The target is a four helix bundle protein from Bacteria candidate phyla: MNNCLVKNFYDLEVWKEAHKLILEIYKIIKTFPKEERFGIIEQLRRAGTSITANIAEGFGRYHFKDKIKFYYQSRGSLLEVQNFLLLSKDLGYINTEKYNECEKKIDGIKKLTNGLINSISKQIN

The starting design is a 76-residue minibinder: MSLKKRKLMLAAFIQTFEIDLVKLLAFIDIIKKDNGDGNDESDKKVIKDYFEQLKQLFKQIVELIEEIEEAEKEEQ

A model of the two together, with the target as the first chain:
């Protein structure tokens, strides 16, 4: 792997892909009923922004044991986003096609996140 | 909101509560193994924020359960 390309958290492929997902989430929730402002809308905003925030936090930590706890947090937040997007589909707030587009992004981010965690885990041992 | 929709919301909020609880417990487990070598103030804030989030989710879950029970009574 060519490390000269990763100087900041926003150079990480996992961060870039998560950032794209967050931007899509913000577009999606604009169409949701206002009654969800403090329900699903709030949860999607919180969980979505938590994905990239935890990647950035982990990247900024010096020790690998410190880094990995934040990357675990990011992975959990990605699951929360998937959970509420599935709910949004089942409630009819987004159609199946839009959900499938988001799910593809989520699957890609899961793979990248797991790769990052595995790489860090090997450096701890 | 329909009874069906409320039940779907309840299931999703319970799932999110479980995920956040697992995240908190995993964070605490890592801190315990580190034996206090980390940043105690930063770690305390993360833990506190998780408890506030869990408290908020718990409150929403209880409200949904009460709404479902009330709705089921009215359908009888």

The site lies mostly on the target's helices. It runs from a nonpolar patch (F84, L87, L91), through a polar middle (R46, Q73, S77, E80), to F70 and its charged neighbours R61, D66 and K69. The binder lays its first helix along this surface, with its second alongside. Nothing here is measured: structures and outcomes alike are computed predictions. Each mutant is compared with the parent sequence, the best design up to that point, and every swap is in the binder.

Is T16->L + F27->H tolerated without loss of affinity?

Prediction: No, much of the computed affinity is lost. In the parent sequence, T16 hydrogen-bonds to target N83 and rests against E80 and F84, while binder F27 lies on target K69 and F70. The mutant cannot be placed reliably on the target. Losing either the hydroxyl or the nonpolar ring could matter, but the swaps are not tested separately.

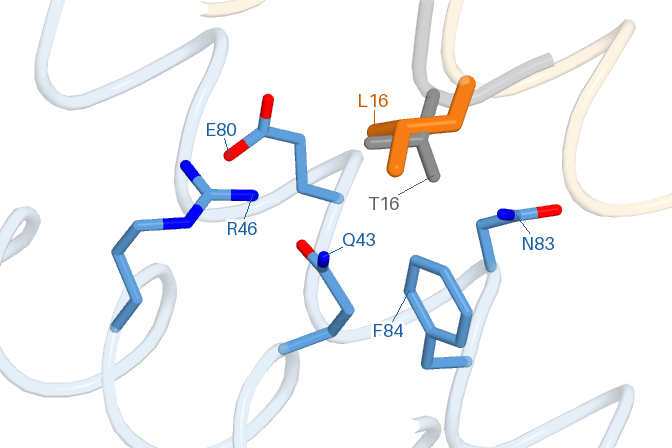
T16->L, with the old side chain gray, the new one orange, and target Q43, R46, E80, N83 and F84 blue. These views use one predicted model apiece and draw its polar contacts as dashes; the text counts only contacts that most of the models share.

Does the Q60->N mutant bind less or more avidly than the parent sequence?

Prediction: Less avidly, as modelled. Q60, on the binder's second helix, hydrogen-bonds to the backbone of target F38. Asparagine keeps the amide but makes no lasting contact, probably because it is one carbon shorter.

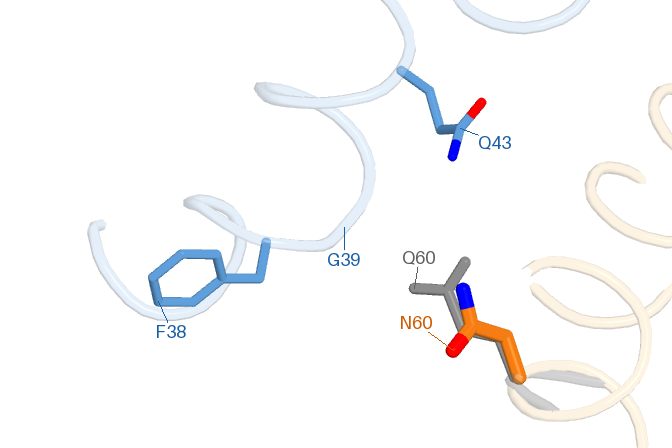
Q60->N beside target F38, G39 and Q43.

What is the call on K5->I + Q60->M: keep, cut, or indifferent?

Prediction: Cut; expected binding worsens. Isoleucine at position 5 touches target L91, as lysine does. Methionine at 60 gives up the hydrogen bond and only grazes target F38, G39 and Q43. That loss echoes the previous mutant, although either swap could contribute.

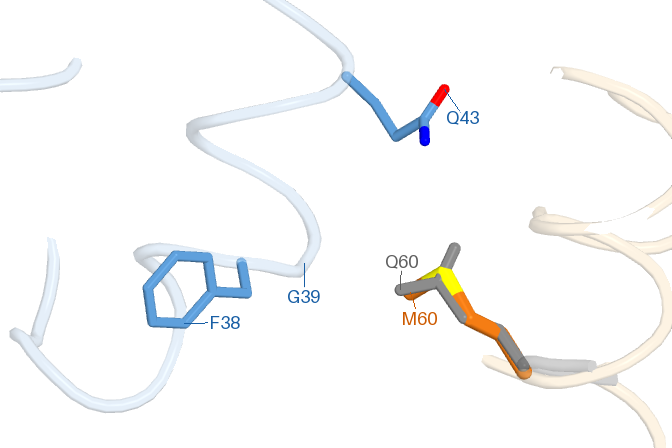
Q60->M beside target F38, G39 and Q43.

Up, down, or flat: how does D20->E affect binding?

Prediction: Up, and E20 joins the parent sequence. Either acid at this first-helix position forms a salt bridge with target R46 while sitting near the like charge of target E80. Glutamate also packs against E80, as binder T16 ceases to. Its extra carbon may let it meet the arginine at a better angle.

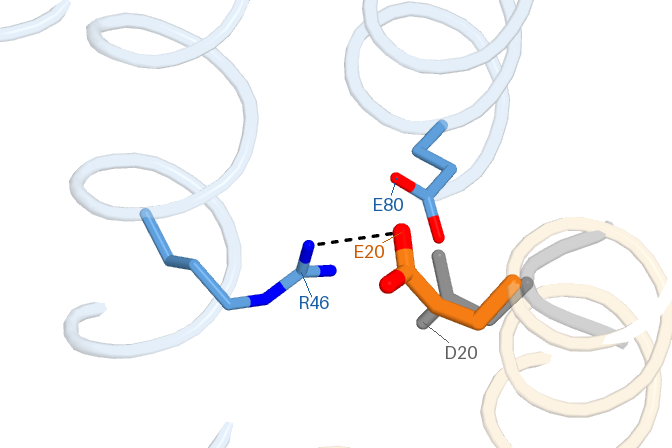
D20->E with target R46 and E80.

If the binder carried M9->E + I19->F, would its binding get stronger?

Prediction: No, it is expected to weaken sharply. Binder M9 trades a nonpolar contact with target I40 for a negative charge near target E36. Binder I19 fits against target G76, L79 and E80, whereas phenylalanine meets E80 and N83. Charge repulsion and a poorly fitting ring are both plausible causes.

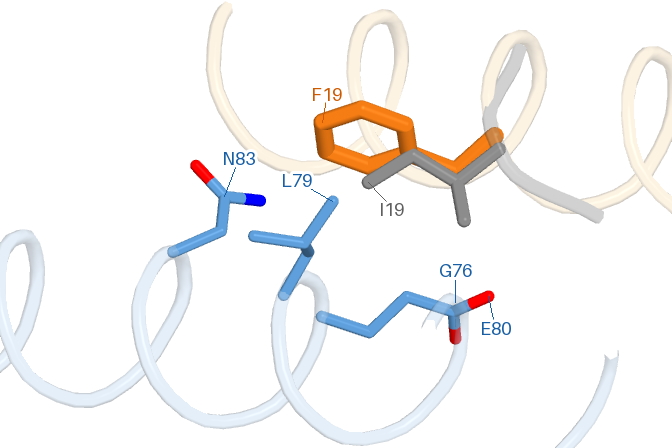
I19->F among target G76, L79, E80 and N83.

Can the binder take Q53->E without losing affinity?

Prediction: No, modelled affinity falls. Q53, on the second helix, leans on target R46. Glutamate keeps that contact and adds a salt bridge, so the contacts alone do not explain the loss. Binder E20 already pairs with this arginine, and another acid nearby may cost more than it returns.

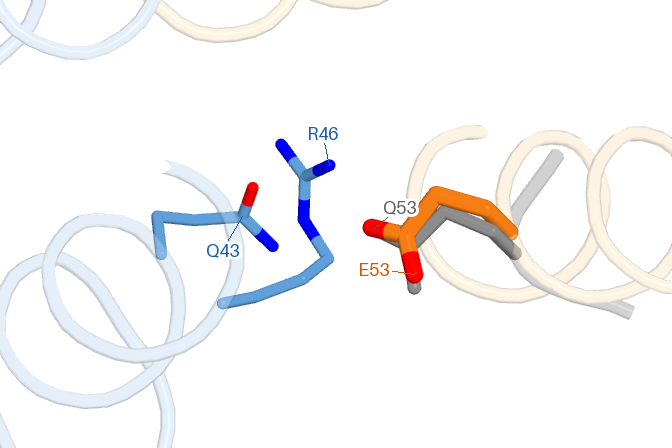
Q53->E with target Q43 and R46.

Does A12->F + I30->L make the binder less or more avid?

Prediction: Less avid, as computed. Phenylalanine at 12 retains the backbone hydrogen bond to target N83 and the contact with L87, and adds packing on N83 and L86. Leucine at 30 touches target K69 and Y72, as isoleucine does. Binder L8 and T16 gain contacts too. The cause of the loss is unclear, but more contact evidently need not mean a better design.

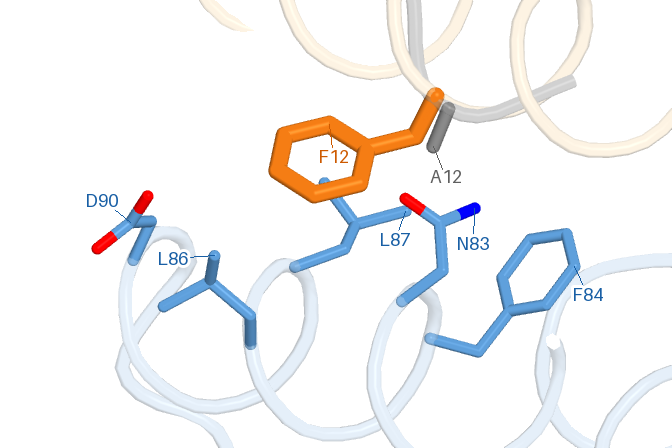
A12->F near target N83, F84, L86, L87 and D90.

Keep, cut, or indifferent: which fits E20->A?

Prediction: Cut; modelled binding worsens greatly. Alanine loses the salt bridge to target R46 and holds no stable contact, and binder K23 stops packing on target Q73. Binder T16 and Q53 pick up contacts with target E80, which do not compensate. Together with D20->E, this suggests that position 20 needs both negative charge and reach.

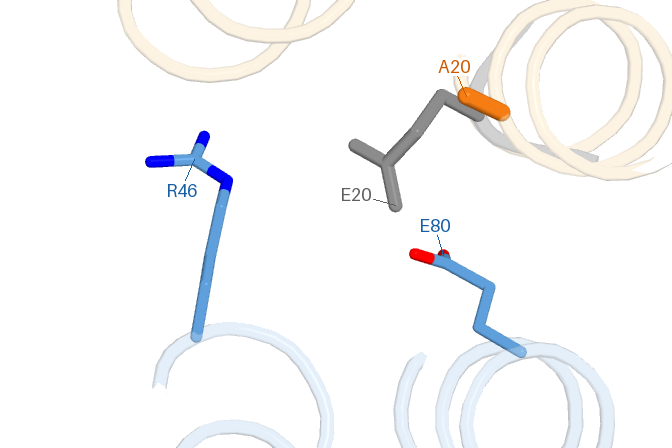
E20->A with target R46 and E80.

Does D43->E send binding up, down, or leave it flat?

Prediction: Down. In the parent sequence, D43 on the second helix forms salt bridges with target R61 and K69, close to target D66. Glutamate has the same charge yet keeps no steady contact. The lengthening that helps at position 20 seems here to carry the acid out of place.

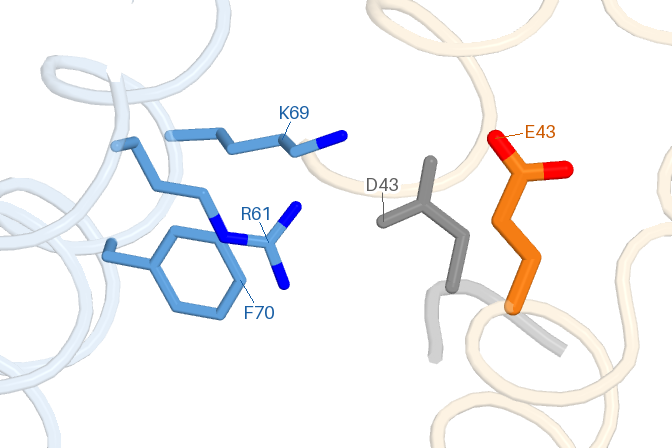
D43->E near target R61, K69 and F70.

Would V46->F strengthen binding?

Prediction: No, computed binding is far weaker. Both side chains reach from the second helix to target F70. Farther along the interface, binder F13 loses target G39 and binder T16 regains target E80. The large ring may shift the binder where valine fits snugly, though the contacts give only a hint of this.

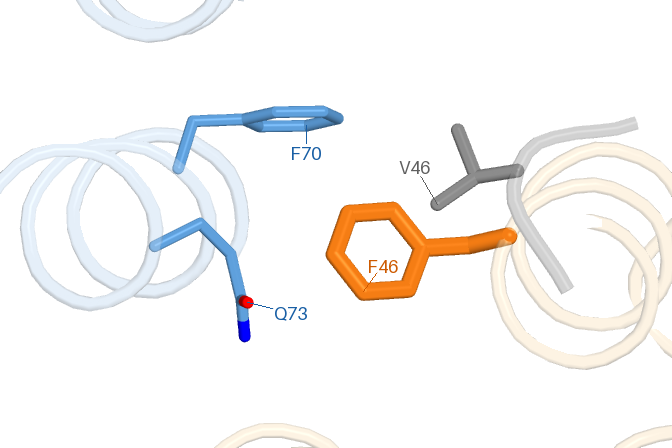
V46->F beside target F70 and Q73.

Is K23->N tolerated with affinity intact?

Prediction: No, expected affinity drops steeply. From the first helix, K23 forms a salt bridge with target E80, hydrogen-bonds to S77, makes a backbone hydrogen bond with Q73, and lies against Q73 and G76. With asparagine, no dependable bound arrangement emerges. A short, neutral side chain presumably cannot replace lysine's long stem and charged tip.

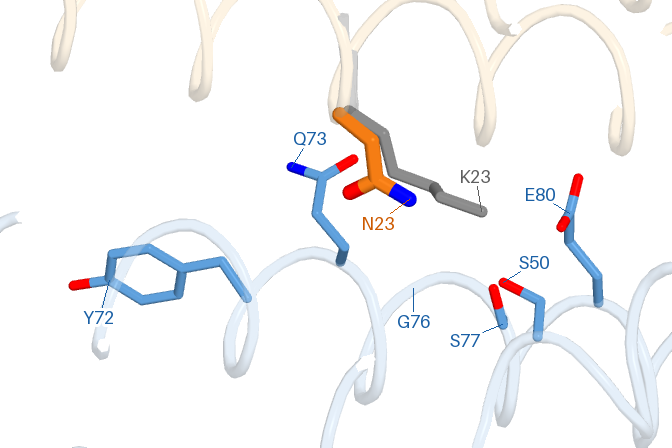
K23->N laid onto the parent sequence's pose, with target S50, Y72, Q73, G76, S77 and E80.

Is the Q53->N mutant less or more avid than the parent sequence?

Prediction: About equally avid, so Q53 stays for now. The shorter amide still rests on target R46. Binder T16 gains target E80 as binder E20 loses its packing there, and binder L57 meets target Q43. These small shifts appear to balance.

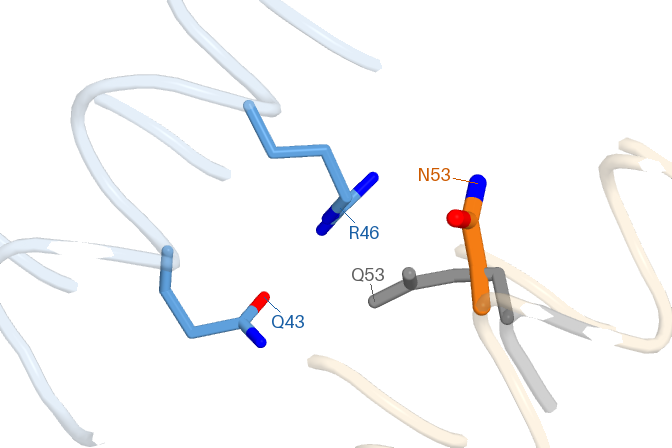
Q53->N with target Q43 and R46.

What is the call on D43->W: keep, cut, or indifferent?

Prediction: Cut; computed binding worsens. Tryptophan forfeits the salt bridges to target R61 and K69 and finds no lasting partner, while binder I30 loses target Y72. Aromatic bulk seems a poor substitute for a well-placed charge.

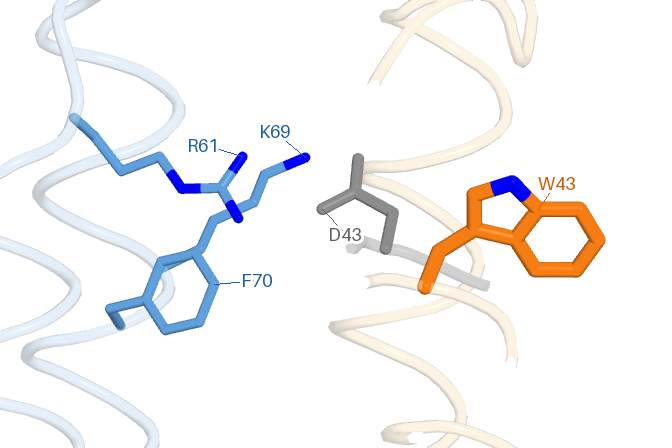
D43->W near target R61, K69 and F70.

Up, down, or flat: where does K5->Q + Y50->N take binding?

Prediction: Up, and both swaps are carried forward. In the parent sequence, K5 forms salt bridges with target E35 and E36, hydrogen-bonds to Y93 and touches L91; glutamine keeps only L91. Binder Y50 hydrogen-bonds to and packs against target Q73, which asparagine merely brushes. Elsewhere, binder T16 and I31 gain target E80 and K69 respectively, and binder L8 loses target L91. The local losses do not explain the improvement. The helices may settle better, but neither swap can be credited alone.

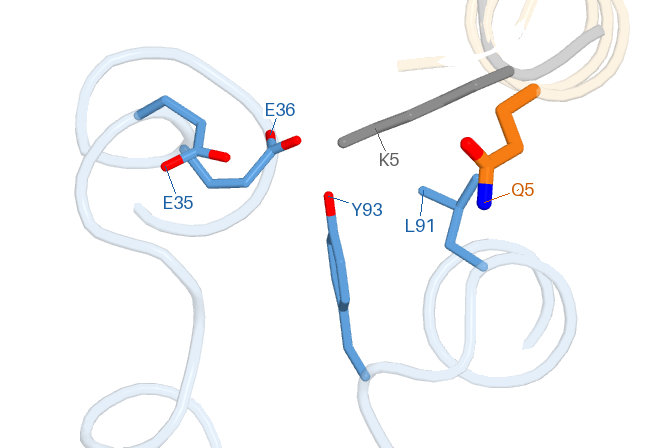
K5->Q near target E35, E36, L91 and Y93.

If this parent sequence carried Q53->N, would binding get stronger?

Prediction: Yes, modelled binding strengthens, and N53 is kept. Here binder Q53 hydrogen-bonds to target Q43 and R46, while asparagine retains only the packing on R46. Binder M9 and E20 also lose packing on target I40 and E80 respectively, so the contacts offer no clear reason. The same swap is neutral before K5->Q + Y50->N, which suggests that its value depends on the surrounding sequence.

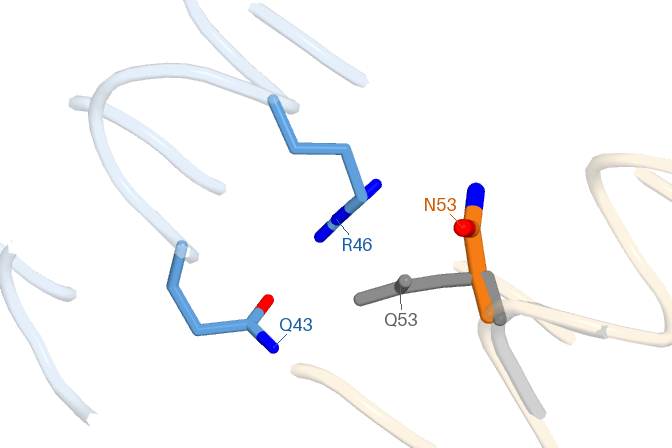
Q53->N in the updated parent sequence, with target Q43 and R46.

Is D43->V tolerated without a cost in affinity?

Prediction: No, expected affinity declines. Valine only skims target R61 and forms neither salt bridge, while binder I30 and I31 lose target Y72 and K69 respectively. A longer acid, a large aromatic and a small nonpolar residue all fall short here, pointing to a need for both the charge and the length of aspartate.

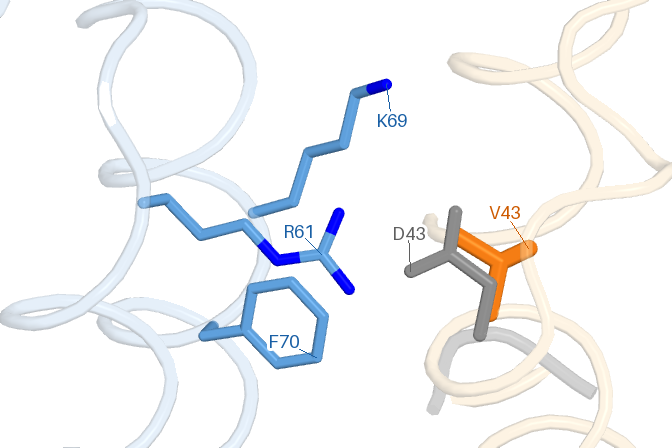
D43->V near target R61, K69 and F70.

Does the M9->D mutant bind less or more avidly?

Prediction: Far less avidly, as modelled. Binder M9 now lies against target L87, and with aspartate the binder has no convincing placement. A charge is probably unwelcome by this nonpolar patch, which also fits the earlier mutant containing M9->E. Aspartate may weaken the first helix as well.

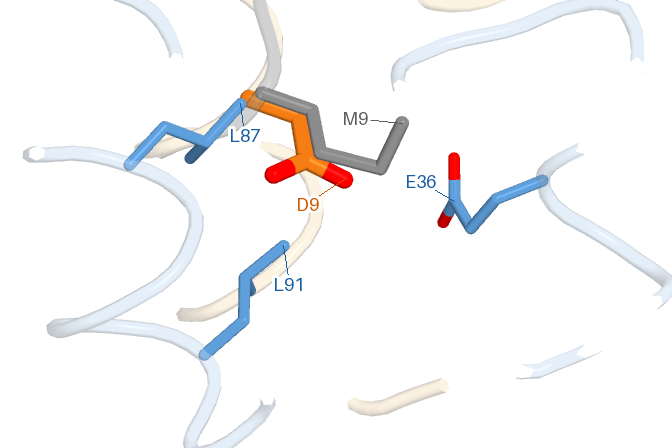
M9->D laid onto the parent sequence's pose, with target E36, L87 and L91.

The best design carries K5->Q + D20->E + Y50->N + Q53->N. It is predicted to bind far better than the start, with a confidently modelled interface.

Its sequence is: MSLKQRKLMLAAFIQTFEIELVKLLAFIDIIKKDNGDGNDESDKKVIKDNFENLKQLFKQIVELIEEIEEAEKEEQ

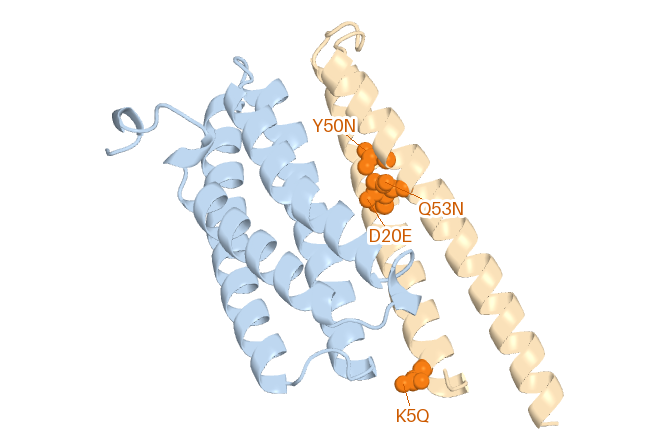
The final complex, with the target pale blue, the binder pale orange, and side chains that differ from the start as orange spheres.

The predictions favor a binder whose first helix matches the charges in the middle of the site, with a long acid at 20 for target R46 and lysine at 23 for target S77 and E80. Nonpolar side chains flank this pair: binder M9, A12 and F13 by the target's F84 and L87 patch, binder I19 on target L79, and binder F27, I30 and I31 around target K69. Binder T16 adds a hydrogen bond to target N83. Of these flanking positions, only 9 is tested alone.

On the second helix, the predictions favor aspartate at 43 for target R61 and K69, a compact valine at 46 against target F70, and glutamine over asparagine at 60. Asparagines at 50 and 53 are favored in combination with glutamine at 5. The changes to avoid are an acid at 9 or 53, a bulky ring at 46, a short neutral residue at 20 or 23, and lengthening or removing the acid at 43.